The target is a DUF4375 domain-containing protein from Micrococcales.

Target sequence, possibly a single domain: MNDKRPLSLREAIELERPGALSASREALLERWRSLPPDKGTALRLAFIEWWSCSEPDFLTGLPDYDYDASLFPELAAFLTSAEEIDTTVRFVLGWMSKSFPWCCGCGPTPWESVGEKLWSEFETSGDLDLPEFSDDSEYGVYFTHIFSSALQKRSADTGD

Starting nanobody, numbered sequentially along the chain: QVQLVESGGGLVQAGGSLRLSCAASRSLARGALVGWYRQAPGKQRELVADINGGDYTNYADSVKGRFTIARDNAKNTAYLQMNSLKPEDTAVYYCNAGRPAFGDDGLWGQGTQVTVSS

In silico complex, binder last:
């Protein structure tokens, strides 16, 4: 009998290699399915599902035949279930949903509106300090870049 | 490096048809938009139609019902079927394959001339 425990979030993230996200995805899926839901797993798994659609498989190492169109909506439902949606969720889920809504599983129309609302709430919050994205994963690198761009635009729009 | 090559342009009489092709040298993401833009002399480049690898399609109002975009993922090729052509459709048609997740304009082909005579 194999009594494997799911990897910690950090361990799952550290399985990632440049151009080879499959092992990390599988570990995150195991965490999601076998442990109580947690925000970190949900955010990173939602990103990987979105990324597998928004980037070619030769860059990600994520084969199209593993794509599950129901997974992103399931993760998003968890991430938005709190009375007050976390600012990191507004930023990450808002960006993915507004920019590439057809990569959010079920058709693009509901996701574009959801994303625009979440993003607007992030923009009006004025938060300058988000949870750290600084790790070497595609998630961390990508959202560090997006966050830096959003701060620059916010400064330009307010005349600062 | 991905390259895009357009073909299928030419001279056609009003009411006629043409089919443009855009071949990509490597696979494109399932969600990547491949689109056709056009630019008439003295005018800005405008979107004509785009498509992803799934169910998404989008058309400019001026071409709805006359043009059809399709994508063959196995051949990394997108097609624009242009029917009921009008002199106003005369332009250089460009293929674009975007990577909007990075905020890039994406890759552009060299363009193919479509000329519709009355």
């Amino acid at each position: 009998m194999n009594d494997k425990r799911p990897l910690s979030l950090r361990e799952a993230i550290e399985l990632e290699r440049p151009g080879a996200l499959s092992a990390s995805r599988e570990a995150l899926l195991e965490r999601w399915r076998s442990l109580p839901p947690d925000k970190g797993t949900a955010l990173r798994l939602a990103f990987i599902e979105w990324w597998s659609c928004s980037e070619p498989d030769f860059l990600t190492g994520l084969p199209d035949y593993d794509y599950d169109a129901s997974l992103f909506p399931e993760l998003a439902a968890f991430l938005t279930s709190a009375e007050e949606i976390d600012t990191t969720v507004r930023f990450v889920l808002g960006w993915m949903s507004k920019s590439f809504p057809w990569c959010c599983g079920c058709g693009p129309t509901p996701w574009e509106s959801v994303g625009e609302k979440l993003w607007s709430e992030f923009e009006t919050s004025g938060d300058l300090d988000l949870p750290e994205f600084s790790d070497d994963s595609e998630y961390g690198v990508y959202f560090t870049h997006i966050f830096s761009s959003a701060l620059q635009k916010r400064s330009a729009d307010t005349g600062d | 490096q991905v390259q895009l090559v357009e073909s299928g342009g030419g001279l056609v009489q009003a009411g006629g048809s043409l089919r443009l092709s855009c071949a990509a040298s490597r696979s494109l993401a399932r969600g990547a938009l491949v689109g056709w833009y056009r630019q008439a002399p003295g005018k800005q480049r405008e979107l004509v139609a785009d498509i992803n690898g799934g169910d998404y399609t989008n058309y400019a109002d001026s071409v709805k019902g006359r043009f059809t975009i399709a994508r063959d993922n196995a051949k990394n090729t997108a097609y624009l079927q242009m029917n009921s052509l009008k002199p106003e459709d005369t332009a250089v048609y460009y293929c674009n394959a975007g990577r909007p997740a990075f905020g890039d304009d994406g890759l552009w082909g060299q363009g193919t001339q479509v000329t519709v005579s009355s």

Every structure and outcome here is a computer prediction, with nothing measured in a lab.

## Round 1: Gly98Asn

The binder's Gly98, in CDR3, has no steady contact with the target. Does Gly98Asn leave binding better or worse?

Better, by prediction, and it enters the baseline. Asn98 only grazes the target's Phe100, but the binder's Arg99 now packs against the target's Glu55, and its Pro100 against the target's Trp50 and Trp51. Replacing a flexible glycine may steady the loop.

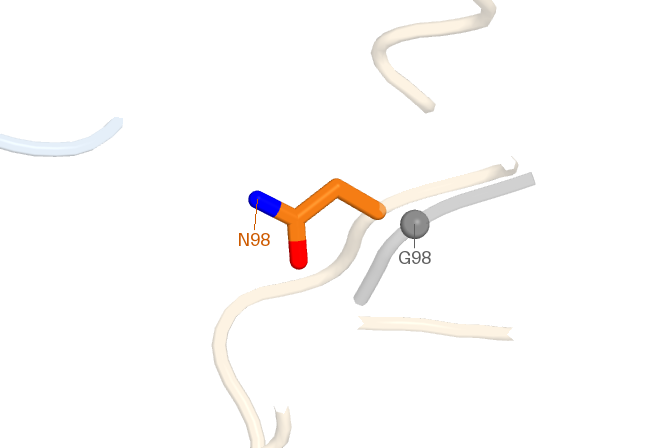
Gly98Asn, with no target residue near enough to draw; close-ups show old side chains gray, new ones orange and target residues blue. Only one of the repeated predictions is pictured each time, with dashes for its possible hydrogen bonds; the discussion ignores those that don't recur across predictions.

## Round 2: Ala29Met

The binder's Ala29, in CDR1, rests against the target's Ser54, Glu55 and Pro56. True or false: Ala29Met strengthens binding?

False; predicted binding is far weaker. No reliable binding arrangement emerges, suggesting there is too little room for methionine.

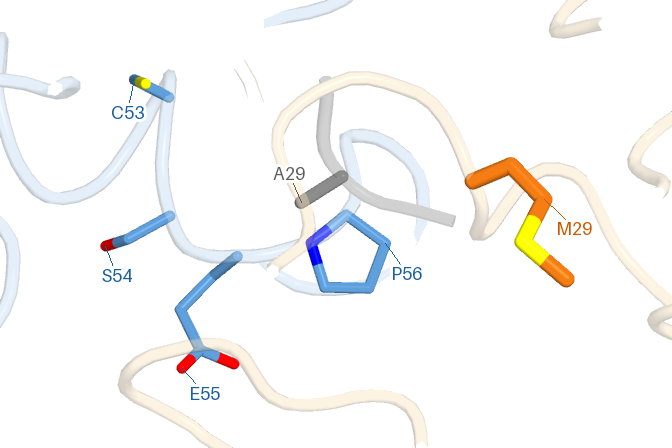
Ala29Met, overlaid on the earlier pose, beside target residues Cys53 to Pro56.

## Round 3: Arg99Lys

The binder's Arg99 lies against the target's Glu55 and forms a salt bridge with it. Does Arg99Lys affect binding?

It seems to: predicted binding weakens. Lys99 loses the bridge and just brushes the target's Phe100. The binder's Asn52 and Pro100 also lose their packing with the target's Trp102 and Trp51, respectively. Positive charge alone is apparently not enough.

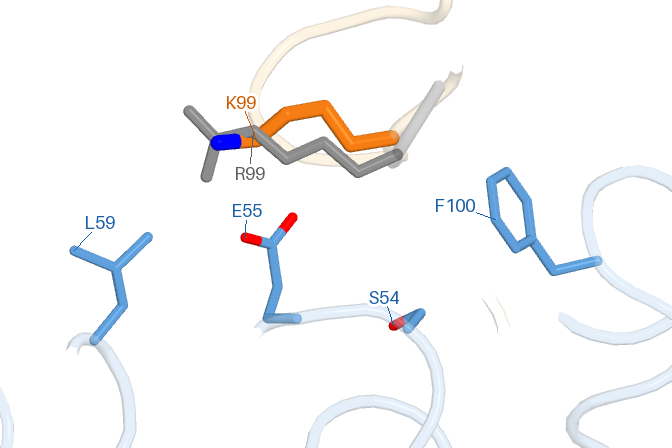
Arg99Lys with the target's Ser54, Glu55, Leu59 and Phe100.

## Round 4: Asn98Gln

The binder's Asn98 grazes the target's Phe100. True or false: Asn98Gln makes a weaker binder?

False; predicted binding barely shifts. Gln98 makes the same faint contact, so the amide's reach seems unimportant. The baseline keeps asparagine.

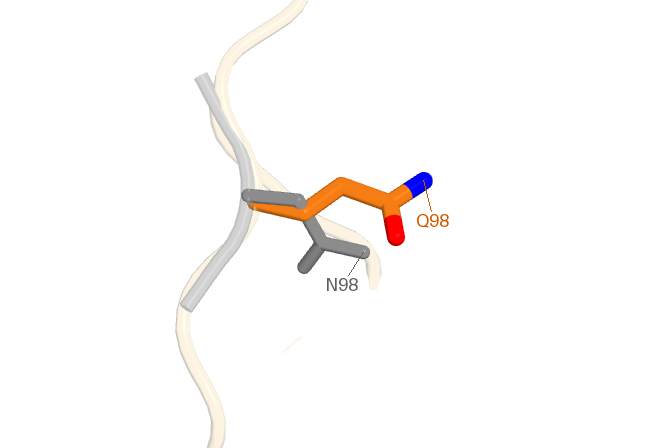
Asn98Gln, with no target residue near enough to draw.

## Round 5: Ala29Pro

Return to the binder's Ala29, nestled against the target's Ser54, Glu55 and Pro56. Is Ala29Pro likely to hurt the interaction?

Yes, the prediction is that it hurts badly, and no trustworthy pose is found. Proline's ring adds bulk and restricts the backbone, and either could unseat this closely fitted loop.

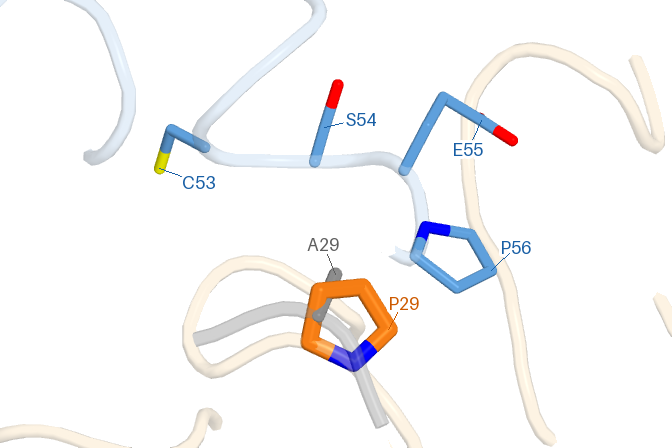
Ala29Pro with target residues Cys53 to Pro56.

## Round 6: Arg99Ser

The binder's Arg99 still has its packing and salt bridge with the target's Glu55. Would Arg99Ser tighten or loosen the grip?

Tighten it, the prediction says, and serine joins Asn98 in the baseline. Ser99 hydrogen-bonds to Glu55. A short polar side chain may satisfy that carboxylate without the cost of fitting and immobilizing a long one.

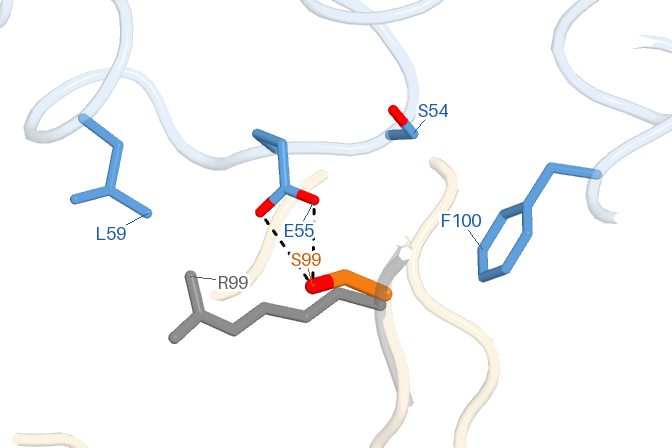
Arg99Ser with the target's Ser54, Glu55, Leu59 and Phe100.

## Round 7: Leu28Met

The binder's Leu28, in CDR1, only skims the target's Pro56. Does Leu28Met leave binding better or worse?

Neither; predicted binding looks about equal, and leucine stays. Met28 skims Pro56 too, so this position probably lies at the rim, where similar hydrophobic residues are interchangeable.

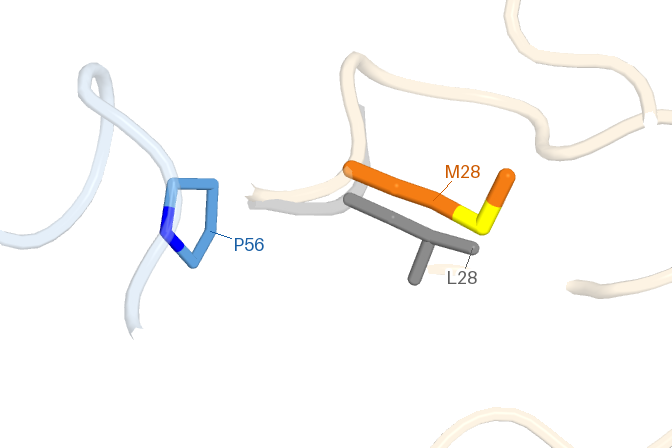
Leu28Met with the target's Pro56.

## Round 8: Pro100Leu

The binder's Pro100, in CDR3, sits among the target's Trp50, Trp51, Ser54, Phe100 and Tyr142. True or false: Pro100Leu strengthens binding?

False; the modelled interaction becomes much weaker. Leu100 gains a backbone hydrogen bond to the target's Glu55 and keeps the other contacts except Tyr142. Proline's compact ring probably fits this aromatic pocket better while also bracing the loop.

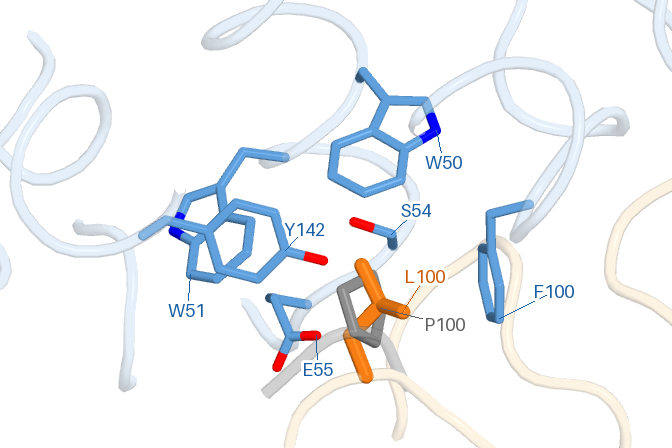
Pro100Leu with the target's Trp50, Trp51, Glu55, Phe100 and Tyr142.

## Round 9: Gly31Ser

The binder's Gly31, in CDR1, uses its backbone to hydrogen-bond with the target's Trp102 and with the backbone of the target's Cys53. Does Gly31Ser affect binding?

It seems to: predicted binding drops sharply. Ser31 keeps the bond to Trp102 but merely presses against Cys53. A side chain here may hold the two backbones apart.

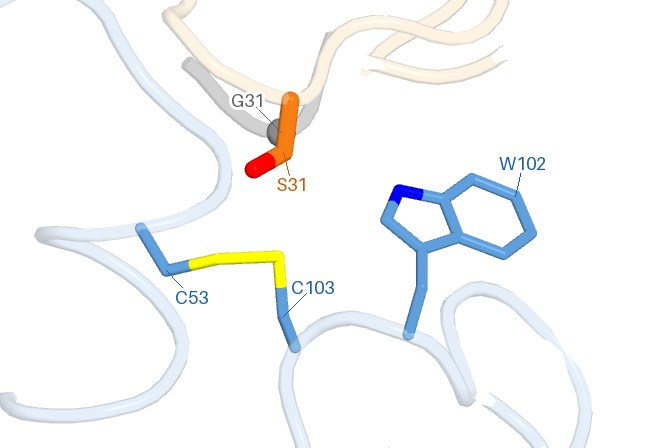
Gly31Ser with the target's Cys53, Trp102 and Cys103.

## Round 10: Gly31Ala

The baseline retains Gly31, bonded to the target's Cys53 and Trp102. True or false: Gly31Ala makes a weaker binder?

True, far weaker in the prediction. Like serine, Ala31 keeps the Trp102 bond and trades the Cys53 bond for packing, while the binder's Arg30 stops packing against Cys53. Even a methyl group seems too much.

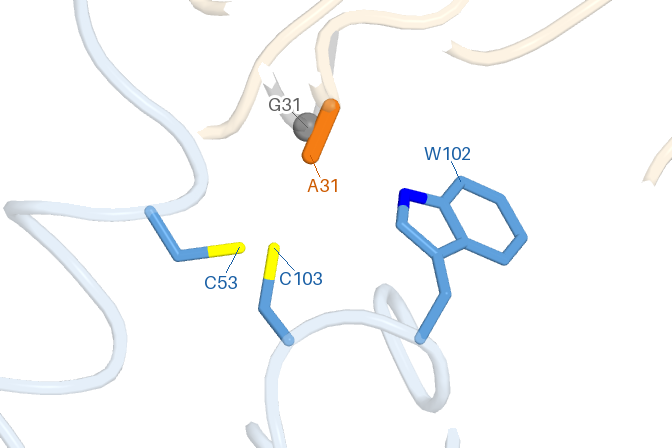
Gly31Ala with the target's Cys53, Trp102 and Cys103.

## Round 11: Gly31Leu

Consider again the binder's Gly31 and its hydrogen bonds to the target's Cys53 and Trp102. Is Gly31Leu likely to hurt the interaction?

Yes, it is expected to hurt severely, with no dependable model of the complex. All three replacements suggest that this spot needs glycine's tiny size or its backbone freedom.

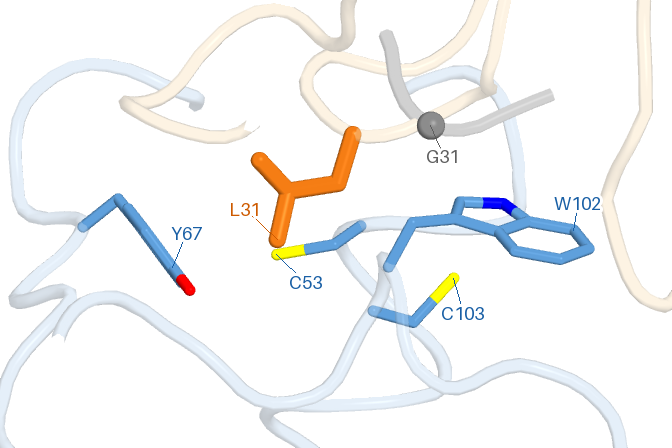
Gly31Leu with the target's Cys53, Tyr67, Trp102 and Cys103.

## Round 12: Pro100Lys

The binder's Pro100 touches the target's Ser54 and the rings of Trp50, Trp51, Phe100 and Tyr142. Would Pro100Lys tighten or loosen the grip?

Loosen it greatly, by prediction. Lys100 reaches all those rings and trades Ser54 for packing and a backbone hydrogen bond with the target's Glu55. The contacts alone don't explain the drop; as with leucine, losing proline's shape and rigidity may.

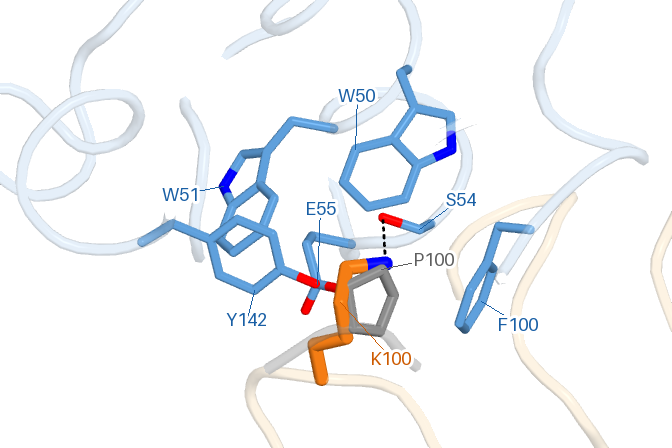
Pro100Lys with the target's Trp50, Trp51, Glu55, Phe100 and Tyr142.

## Round 13: Leu33Ala

The binder's Leu33, in CDR1, leans on the target's Trp102. Does Leu33Ala leave binding better or worse?

Neither; the predictions are about level, and leucine stays. Ala33 touches the target's Phe100 as well as Trp102, so leucine's extra bulk appears dispensable.

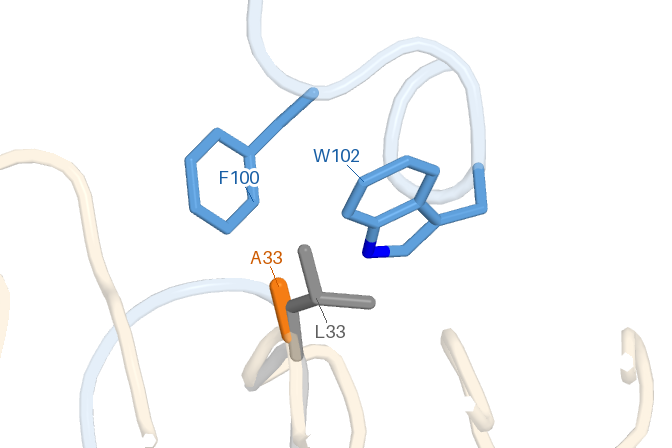
Leu33Ala with the target's Phe100 and Trp102.

## Round 14: Ser27Leu

The binder's Ser27, in CDR1, lightly touches the target's Pro56 and Phe58. True or false: Ser27Leu strengthens binding?

False; predicted binding falls steeply. Leu27 makes the same light contacts, but the binder's Arg30 loses its hydrogen bond to the backbone of the target's Ser52. Serine may help shape the loop that positions Arg30.

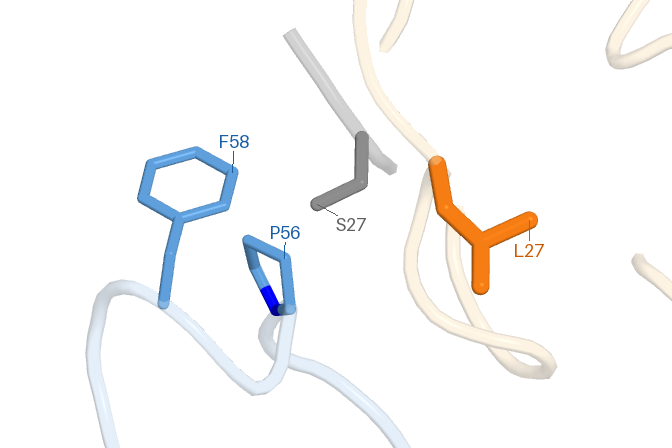
Ser27Leu with the target's Pro56 and Phe58.

## Round 15: Leu33Phe

The binder's Leu33 still rests on the target's Trp102. Does Leu33Phe affect binding?

It seems to: computed binding weakens. Phe33 also meets Trp102, so the contacts offer no explanation. Since alanine is tolerated, the larger, stiffer ring may fit awkwardly.

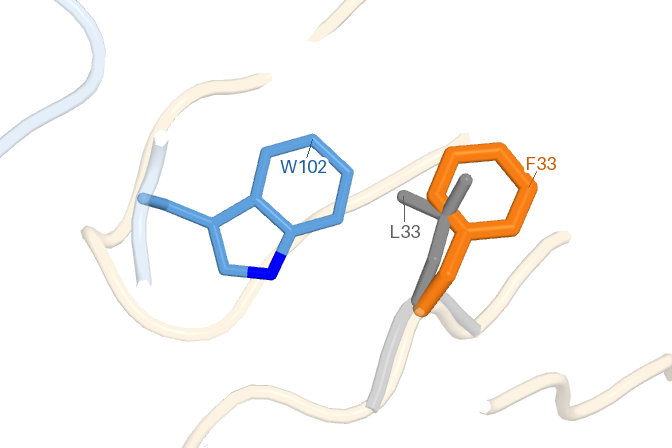
Leu33Phe with the target's Trp102.

## Round 16: Ser27Tyr

Back to the binder's Ser27, which brushes the target's Pro56 and Phe58. True or false: Ser27Tyr makes a weaker binder?

True, it is predicted to be much weaker. Tyr27 packs against Pro56, yet the binder's Arg30 again loses its bond to the target's Ser52 backbone. Both bulky replacements seem to disturb the loop.

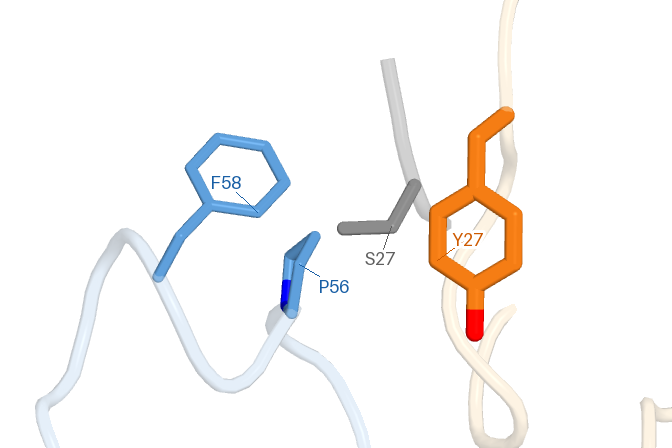
Ser27Tyr with the target's Pro56 and Phe58.

## Round 17: Ser99Tyr

The binder's Ser99 hydrogen-bonds to the target's Glu55. Is Ser99Tyr likely to hurt the interaction?

Yes, the predicted loss is large. Tyr99 lies against the target's Glu55 and Pro56 without making that bond. Its hydroxyl probably sits too far from the backbone to stand in for serine's.

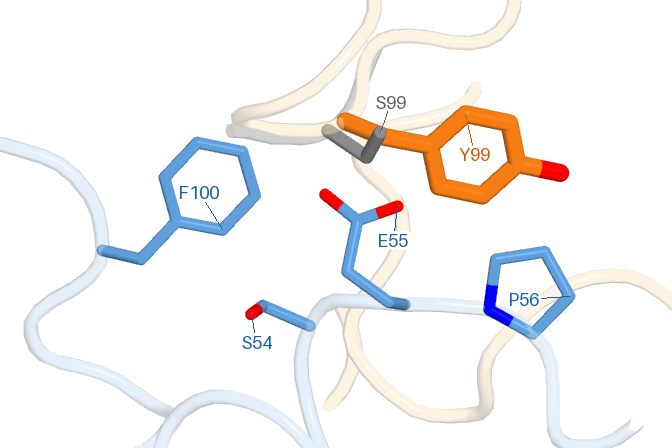
Ser99Tyr with the target's Ser54, Glu55, Pro56 and Phe100.

## Round 18: Ala29Gly

The binder's Ala29 packs against the target's Ser54, Glu55 and Pro56. Would Ala29Gly tighten or loosen the grip?

Tighten it, according to the prediction, and glycine enters the baseline. Gly29 only grazes those residues and the target's Cys53, but the binder's Arg30 gains a backbone-to-backbone hydrogen bond with Cys53, and its Tyr56 packs against the target's Trp102. Removing the methyl group may let the loop settle closer, consistent with the losses from methionine and proline.

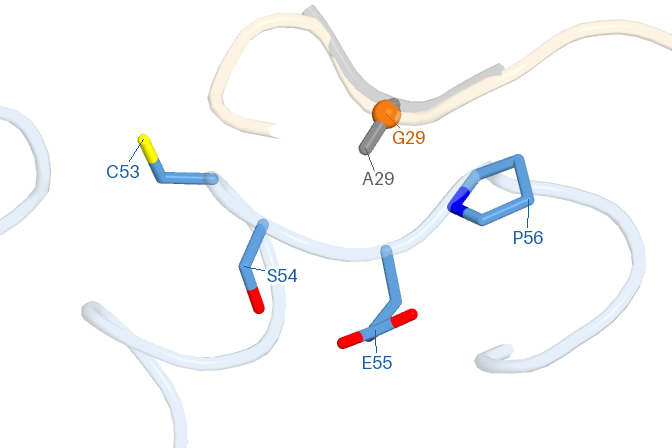
Ala29Gly with target residues Cys53 to Pro56.

## What this target wants

The best design carries Ala29Gly/Gly98Asn/Arg99Ser and is predicted, with a confidently modelled interface, to bind far better than the starting nanobody.

Final sequence: QVQLVESGGGLVQAGGSLRLSCAASRSLGRGALVGWYRQAPGKQRELVADINGGDYTNYADSVKGRFTIARDNAKNTAYLQMNSLKPEDTAVYYCNANSPAFGDDGLWGQGTQVTVSS

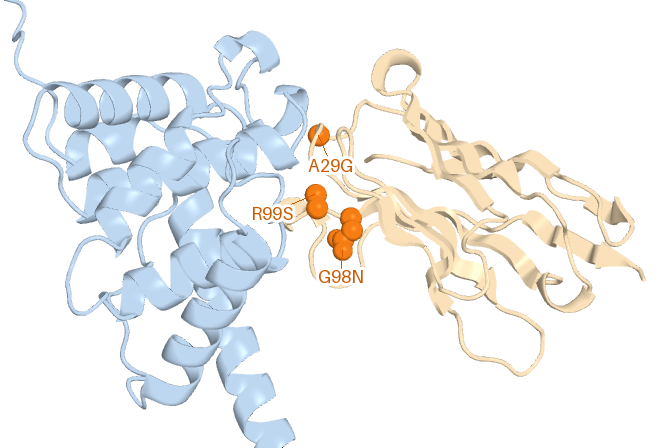
The final complex, with the target pale blue, the binder pale orange and side chains that differ from the start as orange spheres.

In the binder's CDR1, the predictions favor a close backbone approach to the target's Cys53, with glycine at 29 and 31 and the small serine at 27. Between the glycines, Arg30 bonds to the target's Ser52 and Cys53 backbones, packs against Tyr67 and forms a salt bridge with Asp64. The binder's Arg26 rests on the target's Phe58, and its Leu33, Asn52 and Tyr56 gather around the target's Trp102. Of these, only Leu33 is varied, and alanine does about as well.

In CDR3, the predictions favor asparagine or glutamine at 98, serine at 99 to hydrogen-bond with the target's Glu55, and proline at 100 in the aromatic pocket. The binder's Ala101, also untested, adds contacts with the target's Trp51 and Glu55.

The predictions argue against extra bulk at binder positions 27, 29 and 31, phenylalanine at 33, lysine or tyrosine at 99, and leucine or lysine at 100. Overall, they favor residues that appear to let the loops sit closely over larger ones that merely offer more surface.